# A nanobody against a Caldilineaceae NUDIX protein

An aspartate stands out among the largely hydrophobic strand residues at this site on a NUDIX domain-containing protein from unclassified Caldilineaceae. The binder is a nanobody of 119 residues. Every structure and outcome here is computed, and none has been checked by experiment.

Target sequence: MRSAEGPPHETFPVTVSREYPPAPLVAVAAVVVDGDGRILMVERGRPPSQGMWALPGGLLDLGEPVRAGVAREVLEETGAEIEIVDLVDLFEPIHRDATGRIRYHYVVIDFWAHYRGGDVAAADDVDDVAWVSVTKLEDLPMEEETRQVVRKAHARWRQASGELNTPPS

Starting nanobody: QVQLQESGGGLVQAGGSLRLSCAASGYDFSKLNLAWYRQAPGKEREFVAAILINRKTQYADSVKGRFTISRDNAKNTVYLQMNSLKPEDTAVYYCAAVLLRRFGGELYWGQGTQVTVSS

Co-folded model of the target and the binder:
């Protein structure tokens, strides 16, 4: 990853890596739901969104299937082991600079998943991790699009839980 | 577009103090991560300090314990309090802002303010 160009060239909190990409960048993220319907959220510790709460995820590696990529990112950032259930949404941010050039273009594949194990702790490039009730999403700094995909996934989780509608005992 | 205007630079004796201000406009200030950078003549620009939307701070090692960054969201302003100034702190100081997005960020710069520390 190259350093930023222009007067500031490092590195708080965004070096200009991934700006002006030659093609859309593919990313993956997961709405990880526990047995109580809480959502695994991370506080970004690195550029570009340091300090913002987000879903665990990141760029897909070349040659990596999307389901493997999202499981890898969740494990690296949080320690969580997950069972991926299904796609929830595509999020396609396109951001232009003042001259109209495409500064960022991502295609983000959002899954939802069950939490299945692992000791959850902030790791890799995240500063914090938390299990968040969907009623408390507004209490954390995050983009509204992130809140929207969380609500979609949580609704899917509620329906799947209700469709099973069978007490363990 | 985010616009940044620095002020508060000037000439100060070594061991003295100075407070820089940077007023931001054109976007919701509460959604910006803010920073100060500096560049001395003939040198590469360098990170000085940052304050995040969650108010966590970061400092370059060379300024820890001497400089304090703070923000006043009601006034859309970030500050850099510089104490125990040394001649090597002489530089143009730039305010920087990162507009936060779910993916990607937008980096904005002020025009800079000169700080000169005489020995």
């Amino acid at each position: 990853m190259r350093s930023a160009e222009g007067p500031p060239h490092e590195t708080f909190p965004v070096t200009v890596s991934r700006e002006y990409p030659p093609a859309p960048l593919v990313a993956v993220a997961a709405v990880v739901v526990d047995g109580d319907g809480r959502i695994l959220m991370v506080e970004r510790g690195r550029p570009p969104s340091q300090g913002m709460w987000a879903l665990p995820g990141g760029l897909l590696d070349l040659g990596e299937p999307v389901r493997a990529g999202v499981a890898r990112e969740v494990l690296e950032e949080t320690g969580a082991e997950i069972e991926i259930v299904d796609l929830v949404d595509l999020f396609e941010p396109i951001h232009r600079d003042a001259t109209g050039r495409i500064r960022y273009h991502y295609v983000v594949i959002d899954f939802w998943a069950h939490y299945r194990g692992g000791d959850v702790a902030a790791a890799d490039d995240v500063d914090d991790v938390a299990w968040v009730s969907v009623t408390k999403l507004e209490d954390l700094p995050m983009e509204e699009e992130t809140r929207q995909v969380v609500r979609k996934a949580h609704a899917r989780w509620r329906q799947a839980s209700g469709e099973l509608n069978t007490p363990p005992s | 577009q985010v616009q940044l205007q620095e002020s508060g630079g000037g000439l100060v004796q070594a061991g003295g103090s100075l407070r820089l201000s940077c007023a931001a406009s054109g976007y919701d200030f509460s959604k910006l991560n803010l920073a100060w950078y500096r560049q001395a003549p003939g040198k590469e620009r360098e990170f000085v300090a940052a304050i995040l939307i969650n108010r966590k701070t970061q400092y370059a090692d060379s300024v820890k314990g001497r400089f304090t960054i703070s923000r006043d969201n009601a006034k859309n302003t970030v500050y850099l309090q510089m104490n125990s100034l040394k001649p090597e702190d002489t530089a143009v100081y730039y305010c920087a802002a990162v507009l936060l997005r779910r993916f990607g960020g937008e980096l904005y710069w002020g025009q800079g303010t000169q700080v000169t520390v005489s020995s």

Numbering is sequential along each chain and follows no antibody scheme. The aspartate is target D110, which begins in a salt bridge with binder R102 in CDR3. Each candidate makes one mutation in the template, the best design so far, and is compared with it.

## CDR2, CDR3 and the target loop around Q50

Problem: Binder L52, in CDR2, rests against target Q50. Does the L52H variant weaken or strengthen the association with the target?

Solution: It is predicted to weaken it, and the template stays. No reliable pose emerges, so contacts cannot explain the result.

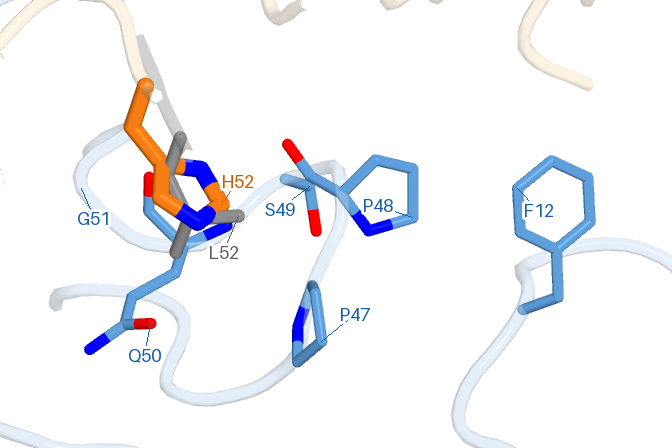
L52H near target Q50 and G51, with the old side chain gray, the new one orange and target residues blue. Each close-up shows one of several predicted models, with close polar atoms joined by dashes; the text counts only contacts that most of the models share.

Problem: Binder G105, in CDR3, hydrogen-bonds through its backbone to target Y104. Would swapping in G105D be an upgrade for binding?

Solution: Yes, a predicted upgrade, and G105D joins the template. The aspartate keeps the backbone bond and forms a salt bridge with target R44. Charge pairing probably helps, though the pose also shifts, bringing binder L107 and W109 against target V14.

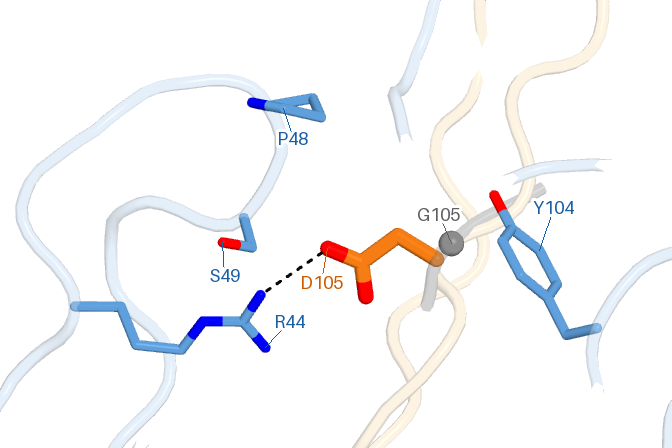
G105D with target R44, S49 and Y104.

Problem: Binder Q58, in CDR2, hydrogen-bonds to target Q50. Does Q58N weaken the interaction?

Solution: No, the modelled interaction tightens greatly, and Q58N is carried forward. Asparagine lies against target Q50 and bonds to its backbone, while binder L52, N54 and K56 gain contacts with target M52, P141 and G51, respectively. The shorter amide seems to let CDR2 settle closer, outweighing some lost CDR3 contacts.

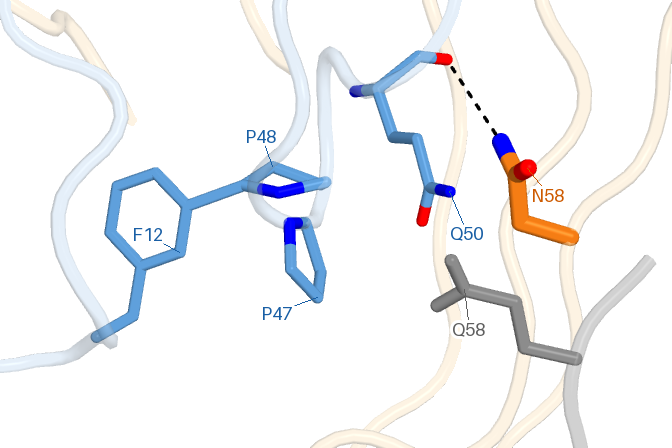
Q58N beside target P47, P48 and Q50.

Problem: In this template, binder D105 holds target Y104 through a backbone hydrogen bond. Would D105N help or hurt the interaction?

Solution: It hurts badly in the prediction, so aspartate stays. Asparagine keeps that bond and adds one to target S49, but binder K56 loses target G51 and binder E106 loses target Y104. Since the side chains are similar in size, the missing charge is the likely cause, although this template's model shows no steady salt bridge there.

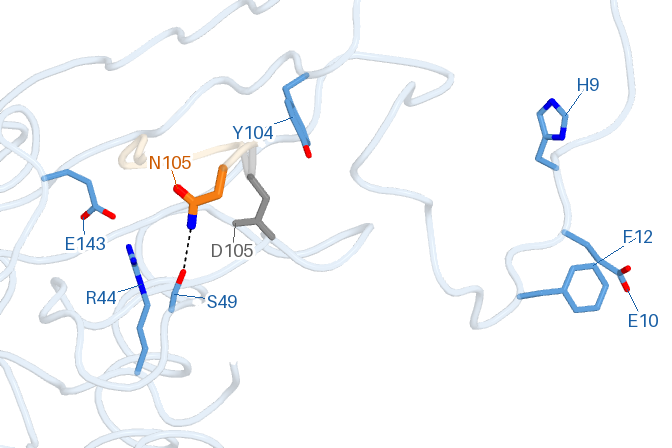
D105N with target R44, S49 and Y104.

## CDR1 at the rim

Problem: Binder N33 only grazes target S49 and M52. What does N33G do to binding?

Solution: It severely impairs predicted binding and is dropped. Glycine makes no lasting target contact, and CDR2 loses packing against target G51 and P141. The asparagine may support the neighbouring loop, or glycine may make the backbone too flexible.

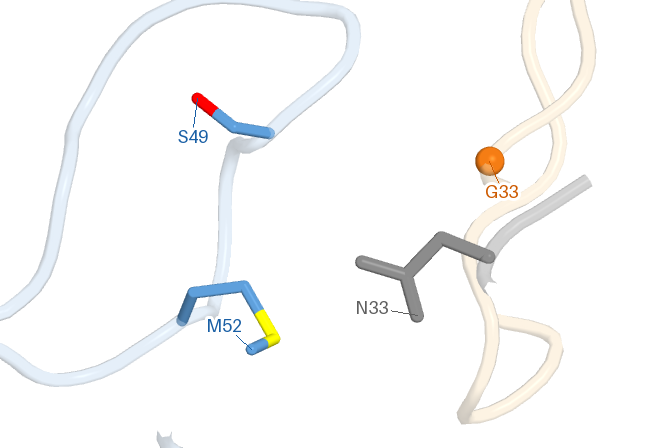
N33G near target S49 and M52.

## The target's strand tyrosines and Q50

Problem: Binder G104, in CDR3, lightly brushes target Y104 and Y106. Does G104V weaken or strengthen the association?

Solution: It strengthens the computed association and enters the template. Valine packs against both tyrosines, plausibly filling space that glycine leaves empty. Binder R102 and D105 gain contacts with target E143 and P48, respectively, though binder F103 leaves target F91.

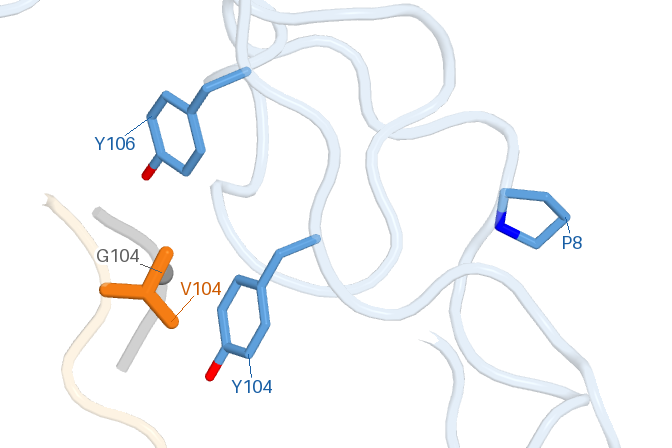
G104V with target Y104 and Y106.

Problem: Binder N58 lies against target Q50 and bonds to its backbone. Suppose N58M is swapped in: is that an upgrade?

Solution: No, it is a large predicted downgrade. Methionine still touches target Q50, but the hydrogen bond goes, as does the contact of binder K56 with target G51. Packing alone apparently cannot replace a well-placed amide.

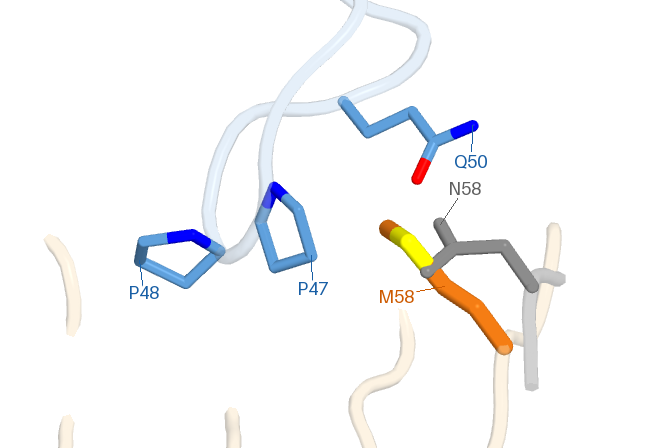
N58M beside target P47, P48 and Q50.

Problem: N58Q restores the starting glutamine in place of the asparagine bonded to the backbone of target Q50. Does it weaken the interaction?

Solution: Yes, the modelled interaction weakens sharply, and N58 stays. The pose shifts, glutamine lies against target F12, and the binder loses packing on target P47, G51 and M52. The amide is the same with one more methylene behind it, which suggests that reach matters as much as chemistry.

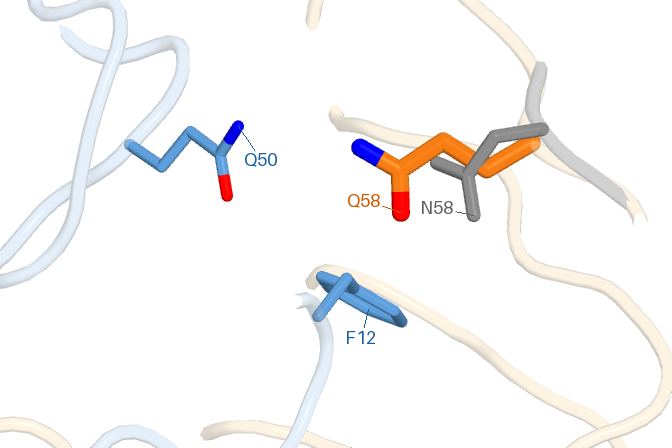
N58Q with target F12 and Q50, the old binder overlaid on the new pose.

## CDR3 along target R44, P48 and H95

Problem: Binder L107 touches target P48 and bonds through its backbone to target R103. Would L107V help or hurt?

Solution: Neither, really, in the prediction, so the template keeps leucine. Valine gives up the proline contact but preserves the backbone bond, suggesting that this bit of packing is dispensable.

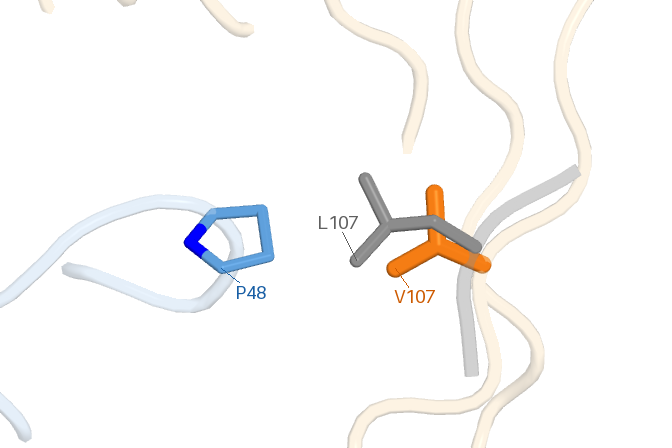
L107V near target P48.

Problem: Binder D105 now forms a salt bridge with target R44, touches P48, and hydrogen-bonds to S49 and, through its backbone, Y104. What does D105S do to binding?

Solution: It impairs predicted binding. Serine makes only glancing contact with target R44, S49 and Y104. Its small, neutral side chain probably cannot sustain the network around the carboxylate.

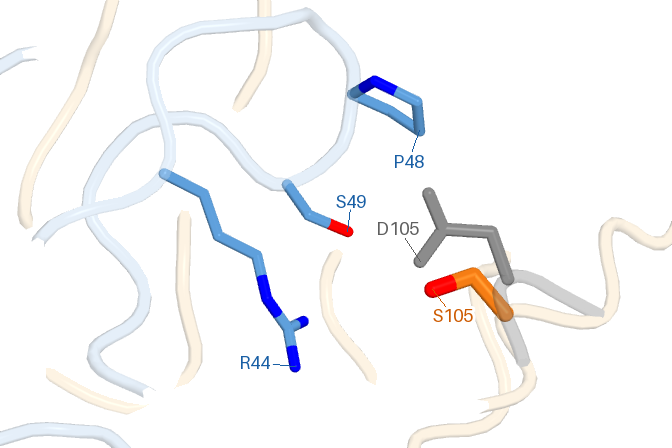
D105S with target R44, P48 and S49.

Problem: Binder R101 leans on target H95 and hydrogen-bonds to it. Does R101L weaken or strengthen the association?

Solution: It does neither in the model, and R101 stays. Leucine still packs against target H95, without the hydrogen bond. The binder gains contacts with target P48, S49 and M52 as CDR3 loses others, so either the changes offset each other or packing on the histidine is enough.

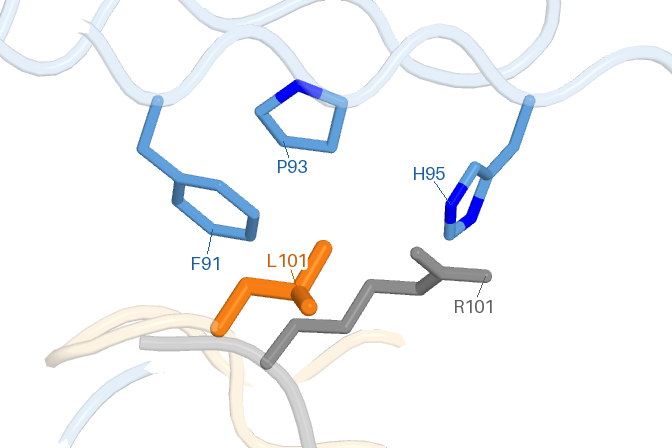
R101L with target F91, P93 and H95, the old binder overlaid on the new pose.

Problem: Binder V98, at the base of CDR3, sits against target P48. Would swapping in V98L be an upgrade?

Solution: No, a predicted downgrade. Leucine reaches both target P48 and S49, but binder L52 and K56 lose their contacts with target M52 and G51. The extra bulk may nudge this target loop away from CDR2.

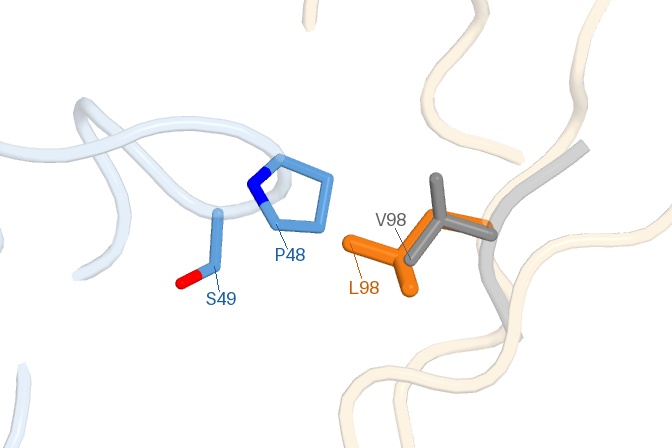
V98L beside target P48 and S49.

Problem: D105I replaces the binder aspartate that engages target R44, P48, S49 and Y104. Does it weaken the interaction?

Solution: Yes, the computed interaction is much weaker. Isoleucine retains the packing on target P48 and the backbone bond to Y104, but loses the R44 salt bridge and the S49 hydrogen bond. Taken with glycine, asparagine and serine, this points to a preference for negative charge.

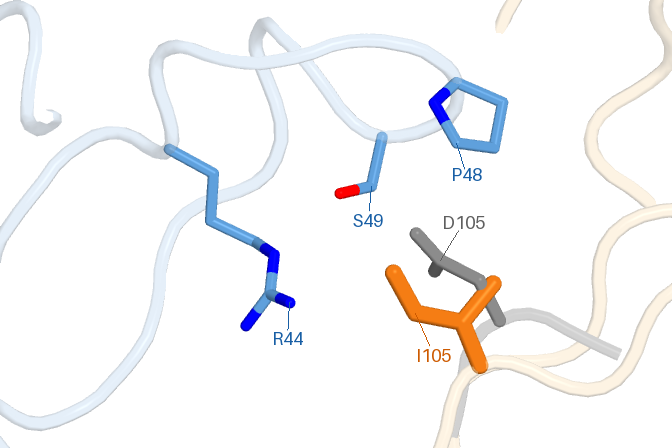
D105I with target R44, P48 and S49.

Problem: R101D reverses the charge of the binder arginine that touches and bonds to target H95. Would it help or hurt?

Solution: It is predicted to hurt greatly. Aspartate still bonds to target H95 and packs against it and P93, but neighbouring binder R102 loses target E143 and E145. Leucine loses those contacts too without penalty, so a likelier cause is the added negative charge near these glutamates.

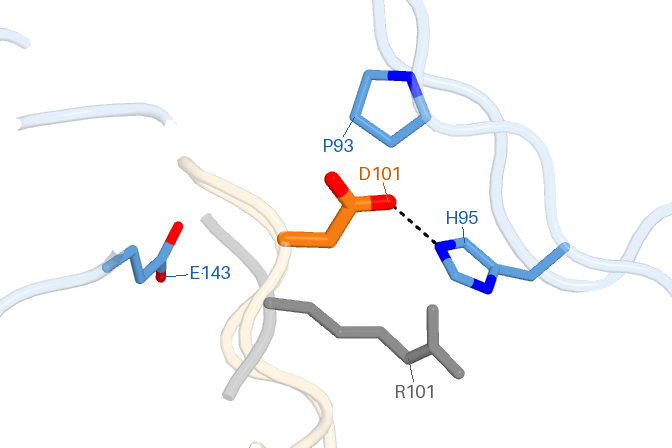
R101D with target P93, H95 and E143.

Problem: Binder L107 offers its side chain to target P48 and a backbone bond to target R103. What does L107Y do to binding?

Solution: It strongly impairs modelled binding. Tyrosine touches target P48 but loses the backbone bond. The salt bridge of binder D105 with target R44 also breaks, and binder V98 and V104 lose target P48 and Y106, respectively. The large ring seems to unseat CDR3 in a way that valine does not.

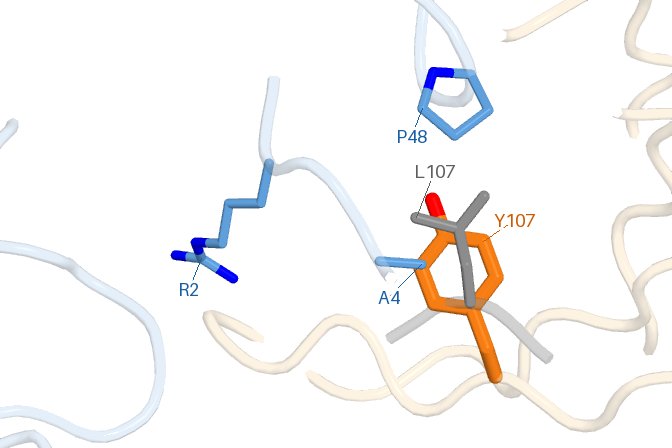
L107Y with target R2, A4 and P48.

Problem: Binder L100 nestles against target M52. Suppose L100S is swapped in: is that an upgrade?

Solution: No, the prediction is a downgrade. Serine trades that contact for hydrogen bonds to target R44 and E143, and the backbone of binder R102 bonds to both as well. Polar groups must shed water to pair up, so these bonds may not repay the lost hydrophobic packing.

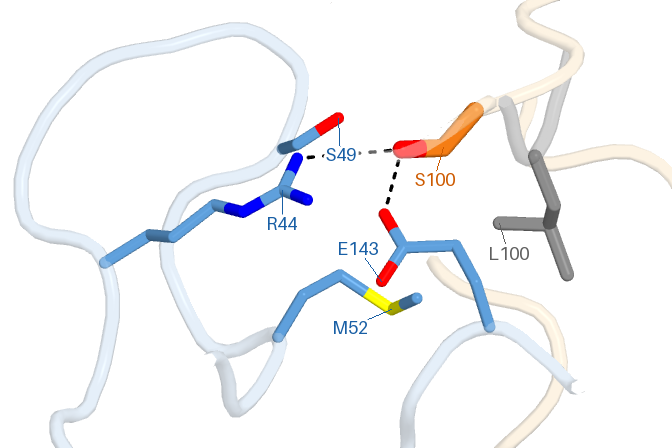
L100S with target R44, M52 and E143.

Problem: R101T shortens the binder side chain that rests on and bonds to target H95. Does it weaken the interaction?

Solution: No, the predicted interaction is essentially unaffected, and the template stays. Threonine keeps the packing on target H95, while binder L100 and D105 lose contact with target M52 and P48. As with leucine, neither the positive charge nor the hydrogen bond appears essential.

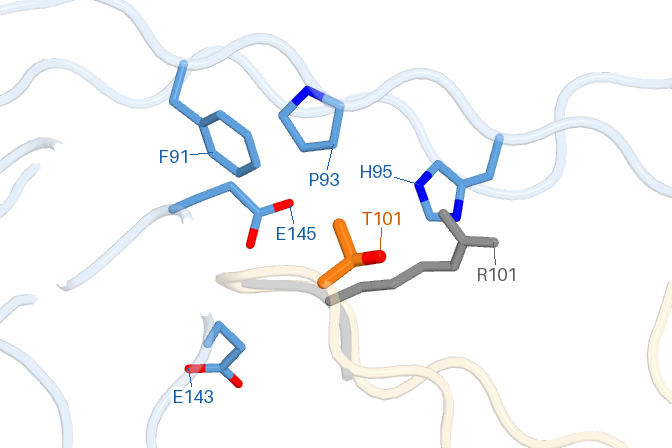
R101T with target F91, P93 and H95.

## The whole interface

The best design carries Q58N, G104V and G105D. Its predicted binding is far better than that of the starting nanobody, and its interface is modelled with confidence.

Final nanobody: QVQLQESGGGLVQAGGSLRLSCAASGYDFSKLNLAWYRQAPGKEREFVAAILINRKTNYADSVKGRFTISRDNAKNTVYLQMNSLKPEDTAVYYCAAVLLRRFVDELYWGQGTQVTVSS

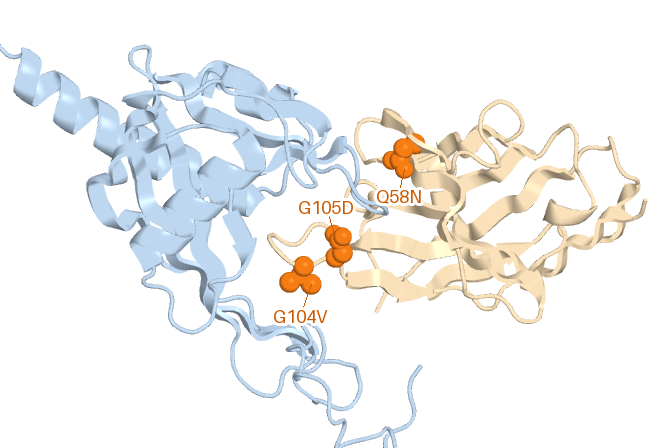
The final complex, with the target pale blue, the binder pale orange and side chains that differ from the start as orange spheres.

The predictions favor a CDR3 that combines hydrophobic packing with matched charges. Binder R102 pairs with target D110, and binder F103 rests on target A27, A29 and V108, although no candidate tests either position. Beside them, the models prefer valine to glycine at binder position 104, against the target's tyrosines, and aspartate at 105, facing target R44. Every neutral residue tried at 105 fares worse.

Along the target loop from P47 to M52, the predictions favor a short amide at binder position 58, valine at 98, hydrophobic leucine at 100, and asparagine over glycine at 33. Binder position 101 accepts arginine, leucine or threonine against target H95, and 107 accepts leucine or valine. The mutations to avoid, by these predictions, are longer side chains at binder positions 58 and 98, histidine at 52, serine at 100, aspartate at 101 and a bulky tyrosine at 107.